# Changing a minibinder against thioredoxin

Target, thioredoxin: MSLIGEKPAAPASGKSDHIKDGSDATFMADVIEASKTQPVIVDFWATWCGPCRQLTPTIEKVVNAANGAVKLVKIDVDANPAFAGQLRVQSIPTVYAFVDGRPVDAFQGALPESQVKAFVEKLAKAGGGESPLDELIALGKESLEIGDVGGAAQAFAQALQTDPTNVKALGGMARAYVMGGDLEGAAEVVAMAPADAKDPDLDAARAALALAQEAPSETAAFEQRLAADPDDHEARFELAKALAGAGRLQAAADHLLTIIARDRAWNDEAARKQLLTVFEAAGPTSEVAKQGRRKLSSILFS

Starting binder: MTLEELKEFNNEEEIKLAEKMIYLRKELFKFQVRQMKKKRKENPDDPKLSKSAIKKFIKKNEKELKKMEELVEKLKKK

Predicted starting complex, target first:
């Protein structure tokens, strides 16, 4: 029994070939560079953190059981505040997963062992590598919905690296190019798809390109004709084409619906045919298409 | 690391460290945006995850990162 001049061994020090105490000085080597060869989990903790006393041993147990599939770097934030600050760690425990020099997952607070196991197993099975194709496509579509054109293009480009002929990714990329005003890029991406490929985003991009190609370059004369004669269907039709080519799909639809309401058969139903292309360019679930189809039905069956 | 701290850097070792820190900040930003988009799908009515909130977060971070990158490029030319 050692009573004088020696401290008892500290419990729960979980060093192994896969577990290390990290620091601000070693973070780049231990986490960023090391994560390029295998996944690295970073546990930000402090001695005053009660939940950390439960979580850290749990993570150590799970990492040791993973047989070298992942590494663990533990960082005491009181002694090493720099990278905790850079990673915007605002509460502890905070755990990050790094792969290829970048964060790919994270959680905050102490988790039950089953959830820590799931976190580590997900990381180990993927090799910490690329997101599944369907997740990249979903990310791209959410990015389009919020108007993040750059984020959409990036997600779809990654999907296309995995599967260069994926119709959903090609369609999404083409939509991103259209939304960003790069019609040449959109045309190139559309050309990569099989001619018989069916996809709503691909169809919308094709429709948008067709509308842009057919748009008149100037509208002043048509506006003057329409002011002089509100029933000048040709002038109204040309104005609608200009609006559609400029991406103003609601305004184009309104003009085309006006032609149909006043003369359904005008020019071999050209206004109705054009209106369907406008709906396709807007997307079948868009408000332009939904409201436009309701208005068209009201006109036709009244 | 702040823009003010970066302005004080003046040697090759400090510039290399700044580049590594900017790299990490960019990767964190990309990760945070992906997480916000995922959480939005689960919580579409959360005002912190609205389309406008996410776009504002993106614009703010892209602007800050561009300033940092431009400053590092100027320091490398000295």

All structures and outcomes here are predictions from a model, and none has been checked by experiment.

## E27I and Q32E

Problem: Tell me whether E27I with Q32E affects how the binder binds the target.

Solution: It seems to: predicted binding weakens sharply, so the starting design remains the reference. On the binder's second helix, Glu27 lies against target Arg102, while Gln32 grazes target Arg88. The variant cannot be placed reliably. Isoleucine gives up a negative charge beside an arginine, a plausible cost, though either change could be responsible.

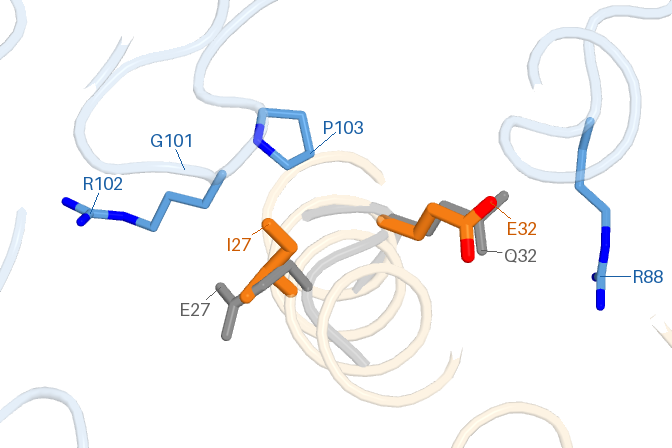
E27I and Q32E near target Arg88 and Arg102, with old side chains gray, new ones orange and target residues blue. These views use one predicted model apiece and draw its polar contacts as dashes; the discussion ignores those that don't recur across predictions.

## L24V, E27W and L28Y

Problem: Are L24V, E27W and L28Y together likely to be harmful to binding?

Solution: Yes, likely very harmful, and the reference stands. On the same helix, binder Leu24 rests on target Phe83, Leu87 and Phe98, and binder Leu28 on Leu87, Arg88 and Tyr96. No dependable binding arrangement emerges. The bulky rings at 27 and 28 may crowd the interface.

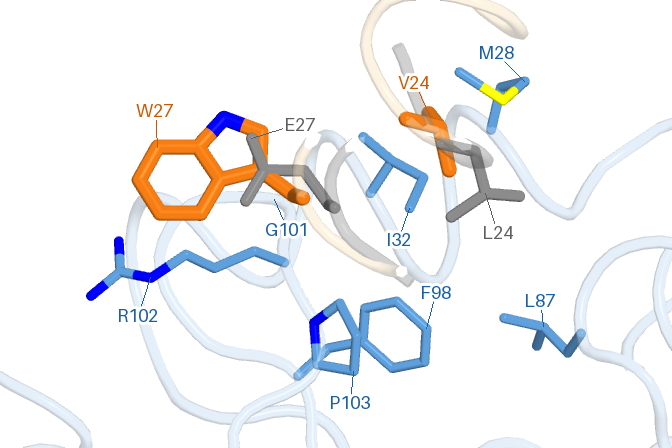
L24V and E27W beside target Leu87, Phe98 and Arg102.

## E27L and I58L

Problem: What's the likely effect of E27L with I58L?

Solution: Likely a large loss in binding, so neither is kept. Ile58, on the binder's third helix, touches target Asp148, and leucine alters only its branching. The variant's position is uncertain, and suspicion falls more on Leu27, which cannot complement the charge of target Arg102.

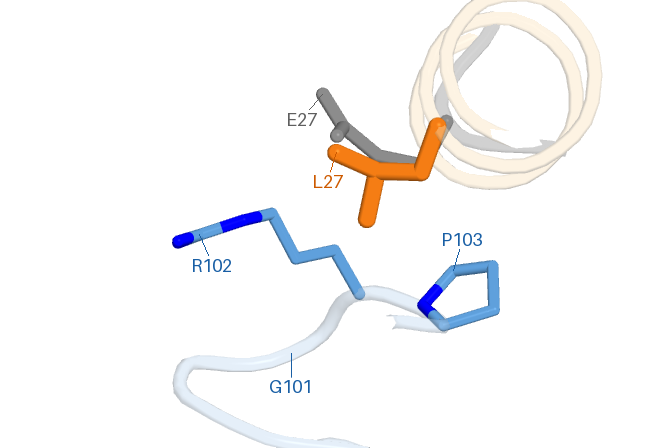
E27L near target Gly101, Arg102 and Pro103.

## Y23S and N61D

Problem: Tell me whether Y23S with N61D affects binding.

Solution: It seems to: predicted binding weakens, and both are discarded. Binder Tyr23, on the second helix, lies against target Gly101 and hydrogen-bonds to its backbone, whereas the short serine makes no lasting contact. On the third helix, Asp61 turns a glancing contact with target Arg88 into a salt bridge. The binder shifts, however, and its Leu24 leaves target Leu87 and Phe98. The new charge pair apparently cannot offset these losses.

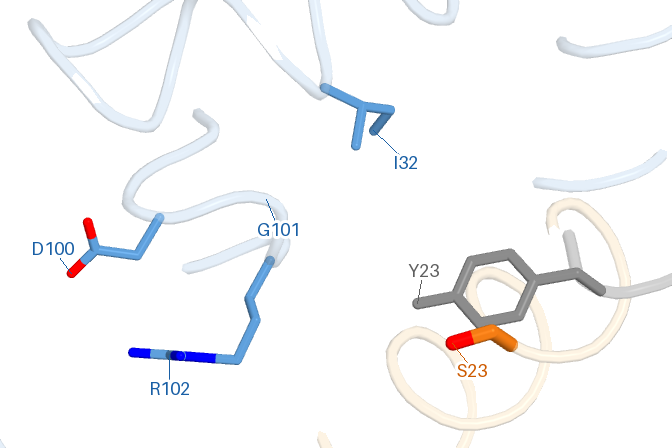
Y23S near target Ile32, Gly101 and Arg102.

## N11T, M21F and K74E

Problem: Are N11T, M21F and K74E together likely to be harmful to binding?

Solution: No, likely beneficial, and this variant becomes the reference. On the binder's second helix, Phe21 keeps methionine's contacts with target Phe83 and Gln86 and adds Ala82. A broad, rigid ring plausibly covers this patch better. Position 11, in a loop, and position 74, on the third helix, make no persistent target contact before or after, so M21F is the likeliest contributor, although it is not tested alone.

The binder also shifts. Its Leu24 reaches target Phe27 and its Lys26 pairs with target Asp148, while its Arg34 leaves target Leu139.

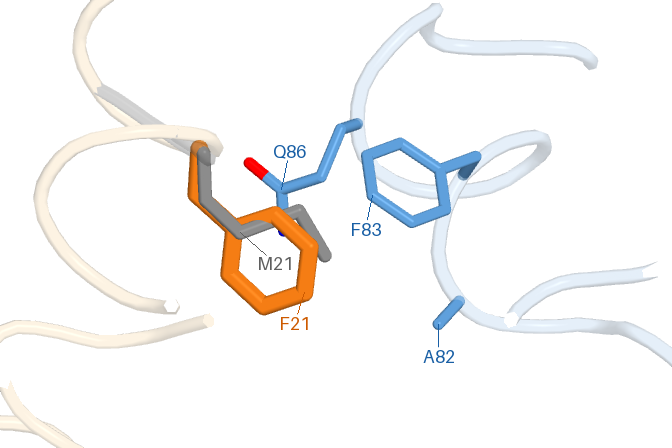
M21F beside target Ala82, Phe83 and Gln86.

## F31E and E64K

Problem: What's the likely effect of F31E with E64K?

Solution: Likely a steep loss in binding, and the reference is unchanged. Binder Phe31, on the second helix, covers target Tyr96 and the strand from Pro103 to Ala106. Glutamate would put a charge there, near target Asp105, while Lys64 on the third helix would bring like charge toward target Arg88. Either could explain why the model finds no convincing placement.

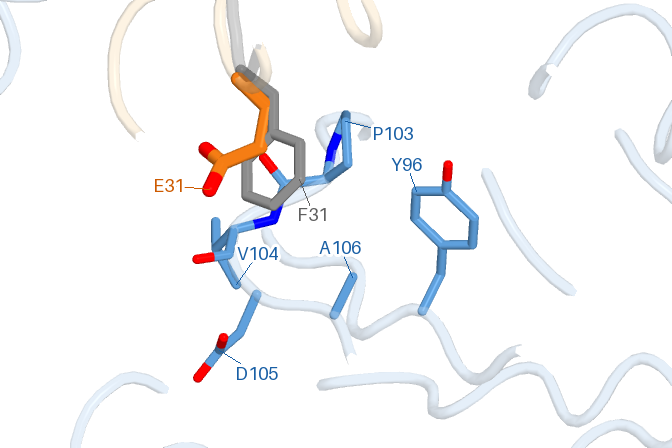
F31E near target Tyr96 and Pro103 through Ala106.

## F21L and Y23M

Problem: Tell me whether F21L with Y23M affects binding.

Solution: It seems to: predicted binding falls a long way, so both are dropped. Binder Leu21 retains only target Phe83, losing Ala82 and Gln86. Binder Tyr23 touches target Ile32 in the reference and bonds to the Gly101 backbone, and methionine does neither. The binder moves, and its Leu24 loses target Phe27 and Leu87. The rings may help seat the helix between them.

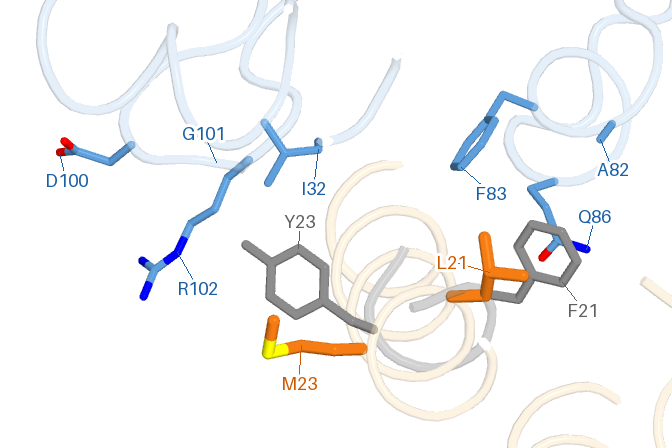
F21L and Y23M near target Ile32, Phe83 and Gly101.

## Y23F, L24V and E64Q

Problem: Are Y23F, L24V and E64Q together likely to be harmful to binding?

Solution: Yes, likely severely harmful, and the reference holds. Binder Phe23 lacks the hydroxyl that presumably bonds to target Gly101, Val24 shortens a hydrophobic contact, and Gln64 removes a negative charge near target Arg88. With no trustworthy complex predicted, their shares cannot be separated.

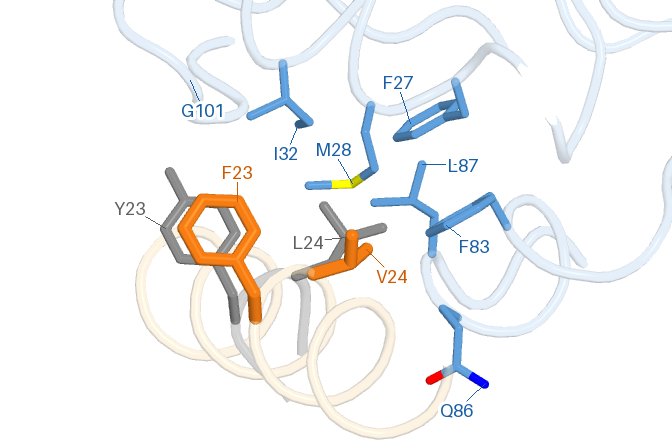
L24V and Y23F near target Phe27, Phe83, Leu87 and Gly101.

## F21L, F29I and K37E

Problem: What's the likely effect of F21L, F29I and K37E together?

Solution: Likely a large loss in binding, so none is carried forward. This time binder Leu21 keeps target Ala82, Phe83 and Gln86 and adds a backbone hydrogen bond to Gln86. Farther along the helix, Ile29 loses phenylalanine's contact with target Ile146, and Glu37 loses lysine's salt bridge to target Glu145. The binder shifts, parting its Lys26 from target Asp148. A negative charge probably suits this acidic stretch poorly.

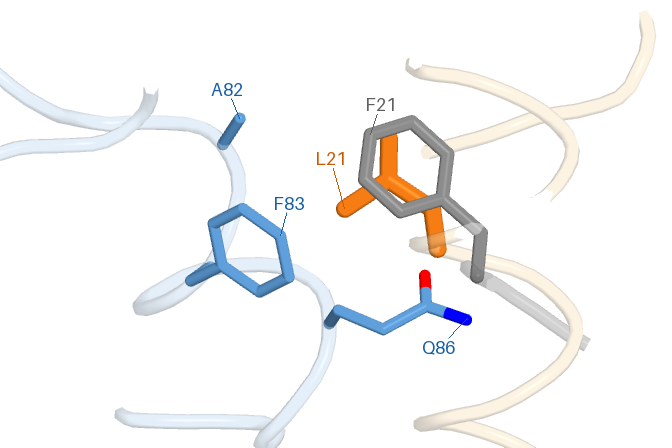
F21L beside target Ala82, Phe83 and Gln86.

## L24V and L28N

Problem: Tell me whether L24V with L28N affects binding.

Solution: It seems to: predicted binding improves, making this variant the reference. Binder Val24 keeps target Phe27, Phe83 and Leu87, gives up Phe98, and gains Ile32 and Gln86. Binder Asn28 lets go of Arg88 but stays against Leu87 and Tyr96, now hydrogen-bonding to the Leu87 backbone and to Tyr96. Its small amide appears to satisfy polar groups that leucine could only cover.

As the binder resettles, its Gln32 bonds to target Tyr96 and its Arg34 and Lys37 meet target Leu139, though its Lys26 leaves Asp148. L24V also appears in two much poorer variants, so its value may depend on the accompanying changes.

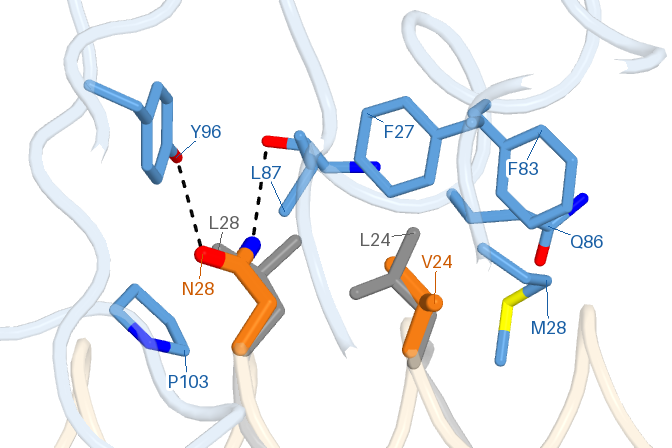
L24V and L28N near target Phe27, Phe83, Leu87 and Tyr96.

## Y23N and E27D

Problem: Are Y23N and E27D together likely to be harmful to binding?

Solution: Yes, likely very harmful, and neither is adopted. Binder Asn23 loses tyrosine's hold on target Ile32 and Gly101. Binder Asp27 still touches target Arg102, but the salt bridge that glutamate makes in the reference is gone, as are hydrogen bonds from binder Arg25 and Gln32. Both replacements are shorter, which suggests that reach matters as well as polarity.

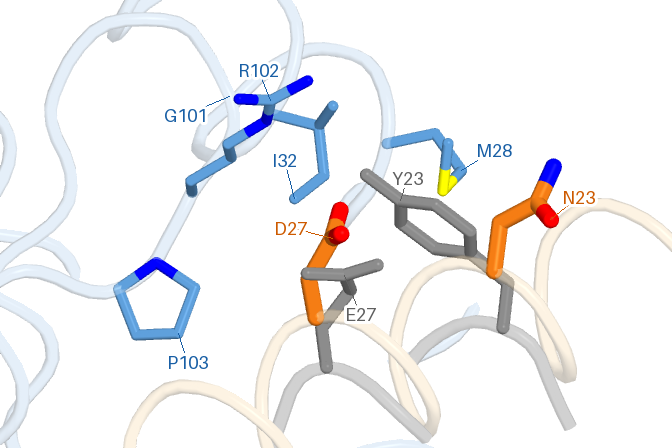
E27D and Y23N near target Ile32, Gly101 and Arg102.

## F21N and K51L

Problem: What's the likely effect of F21N with K51L?

Solution: Likely a major loss in binding, leaving the reference in place. Binder Asn21 offers little nonpolar surface to target Ala82 and Phe83. On the third helix, Leu51 removes a positive charge that lies against target Glu145 and Ile146. Either may contribute, as the variant has no well-defined position on the target.

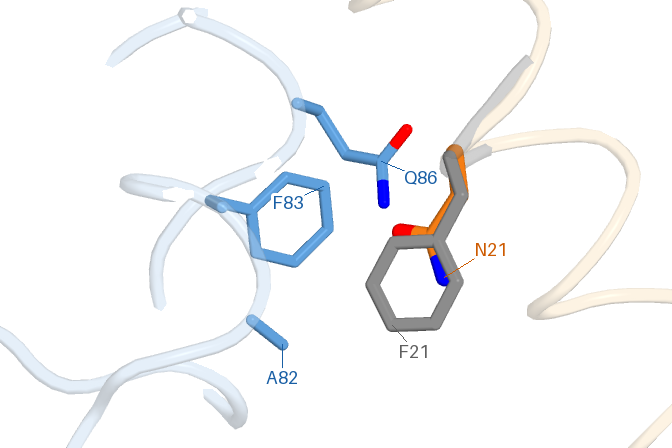
F21N near target Ala82, Phe83 and Gln86.

## V33I, R34K and K51R

Problem: Tell me whether V33I, R34K and K51R together affect binding.

Solution: They seem to: predicted binding weakens, and the reference stays. On the binder's second helix, Val33 brushes target Asp148, and Arg34 bonds to the Pro103 backbone while resting on Leu139. Binder Lys51 meets target Glu145 and Ile146. None of the replacements holds a stable contact, and binder Lys37 loses target Leu139, Glu142 and Ser143. Charge is conserved throughout, so side-chain shape appears to count too.

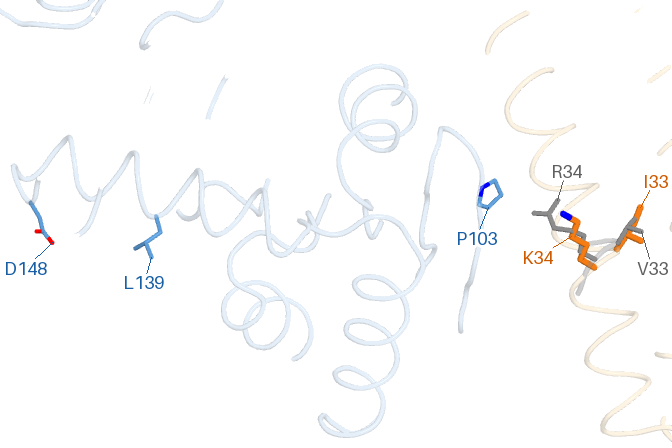
R34K and V33I near target Pro103, Leu139 and Asp148.

## M1S, R25K and E64T

Problem: Are M1S, R25K and E64T together likely to be harmful to binding?

Solution: Yes, likely very harmful, so all are set aside. The binder's terminal Met1 only skims target Gln86. Its Arg25 hydrogen-bonds to Gln86, despite the like charge of target Arg88 nearby, and its Glu64 forms a salt bridge with Arg88 in the reference. Threonine cannot make that bridge and lysine may not reproduce the hydrogen bond, but the predicted complex is too uncertain to tell.

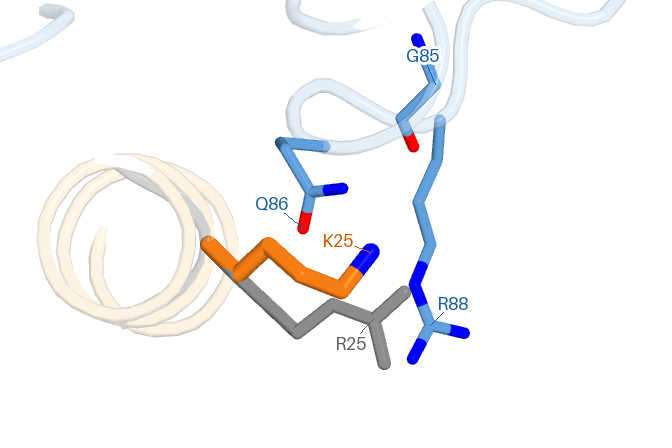
R25K near target Gly85, Gln86 and Arg88.

## F21L, Y23I and F31V

Problem: What's the likely effect of F21L, Y23I and F31V together?

Solution: Likely a large loss in binding, and the reference is retained. The binder gives up the rings that meet target Phe83, Gly101 and Tyr96, and no credible placement remains. Smaller aliphatic side chains presumably cover less surface, and isoleucine has no hydroxyl to offer Gly101.

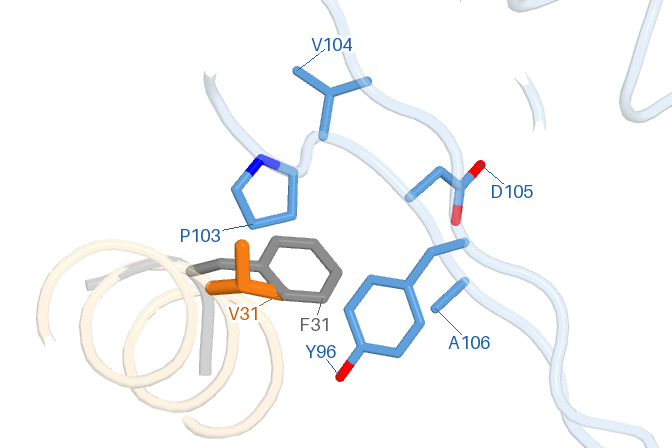
F31V near target Tyr96 and Pro103 through Ala106.

## E27R and N28Q

Problem: Tell me whether E27R with N28Q affects binding.

Solution: It seems to: predicted binding drops steeply, and neither is kept. Binder Arg27 would face target Arg102 with a like charge instead of forming a salt bridge. Binder Gln28 keeps the amide, but its extra length may misalign the bonds to target Leu87 and Tyr96. Both are inferences, since the model cannot settle where the variant sits.

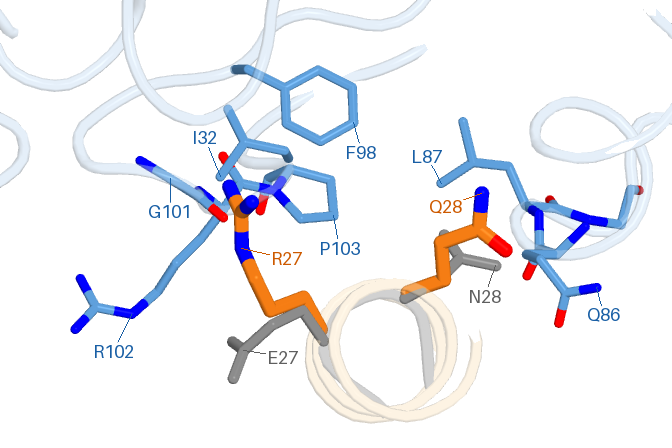
N28Q and E27R near target Leu87, Arg88 and Arg102.

## What this target wants from a binder

The best design carries N11T, M21F, L24V, L28N and K74E. It is predicted to bind far better than the start, with a confidently modelled interface.

Final binder: MTLEELKEFNTEEEIKLAEKFIYVRKENFKFQVRQMKKKRKENPDDPKLSKSAIKKFIKKNEKELKKMEELVEELKKK

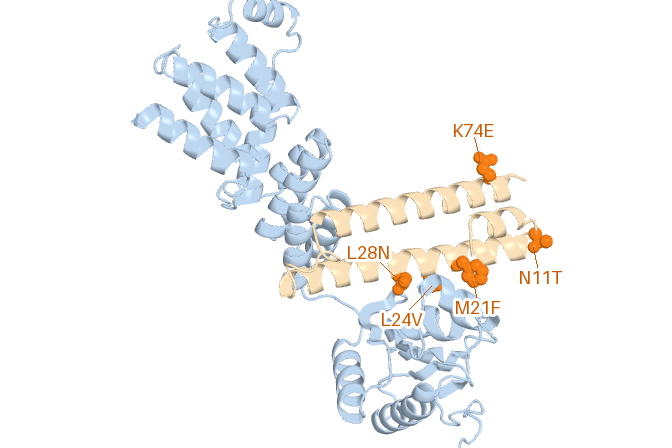
The whole final complex, with the target pale blue, the binder pale orange and side chains that differ from the start as orange spheres.

The predictions favor an interface carried by the binder's second helix. It presents Phe21 to target Ala82, Phe83 and Gln86, Tyr23 to Ile32 and the Gly101 backbone, and Phe31 to Tyr96 and the neighboring strand. Among these rings, they favor compact, hydrophobic Val24 paired with Asn28, whose short amide bonds to target Leu87 and Tyr96.

Around this core, they favor long polar side chains: binder Glu27 for target Arg102, Glu64 for Arg88, Arg25 for Gln86, Arg34 for the Pro103 backbone, and Lys37 and Lys51 for the acidic stretch from Glu142 to Asp148.

They disfavor replacing the aromatic residues, lengthening the side chain at 28, and removing, reversing or shortening the charged side chains. Because every variant combines changes, these preferences are firmer for the combinations than for any single position.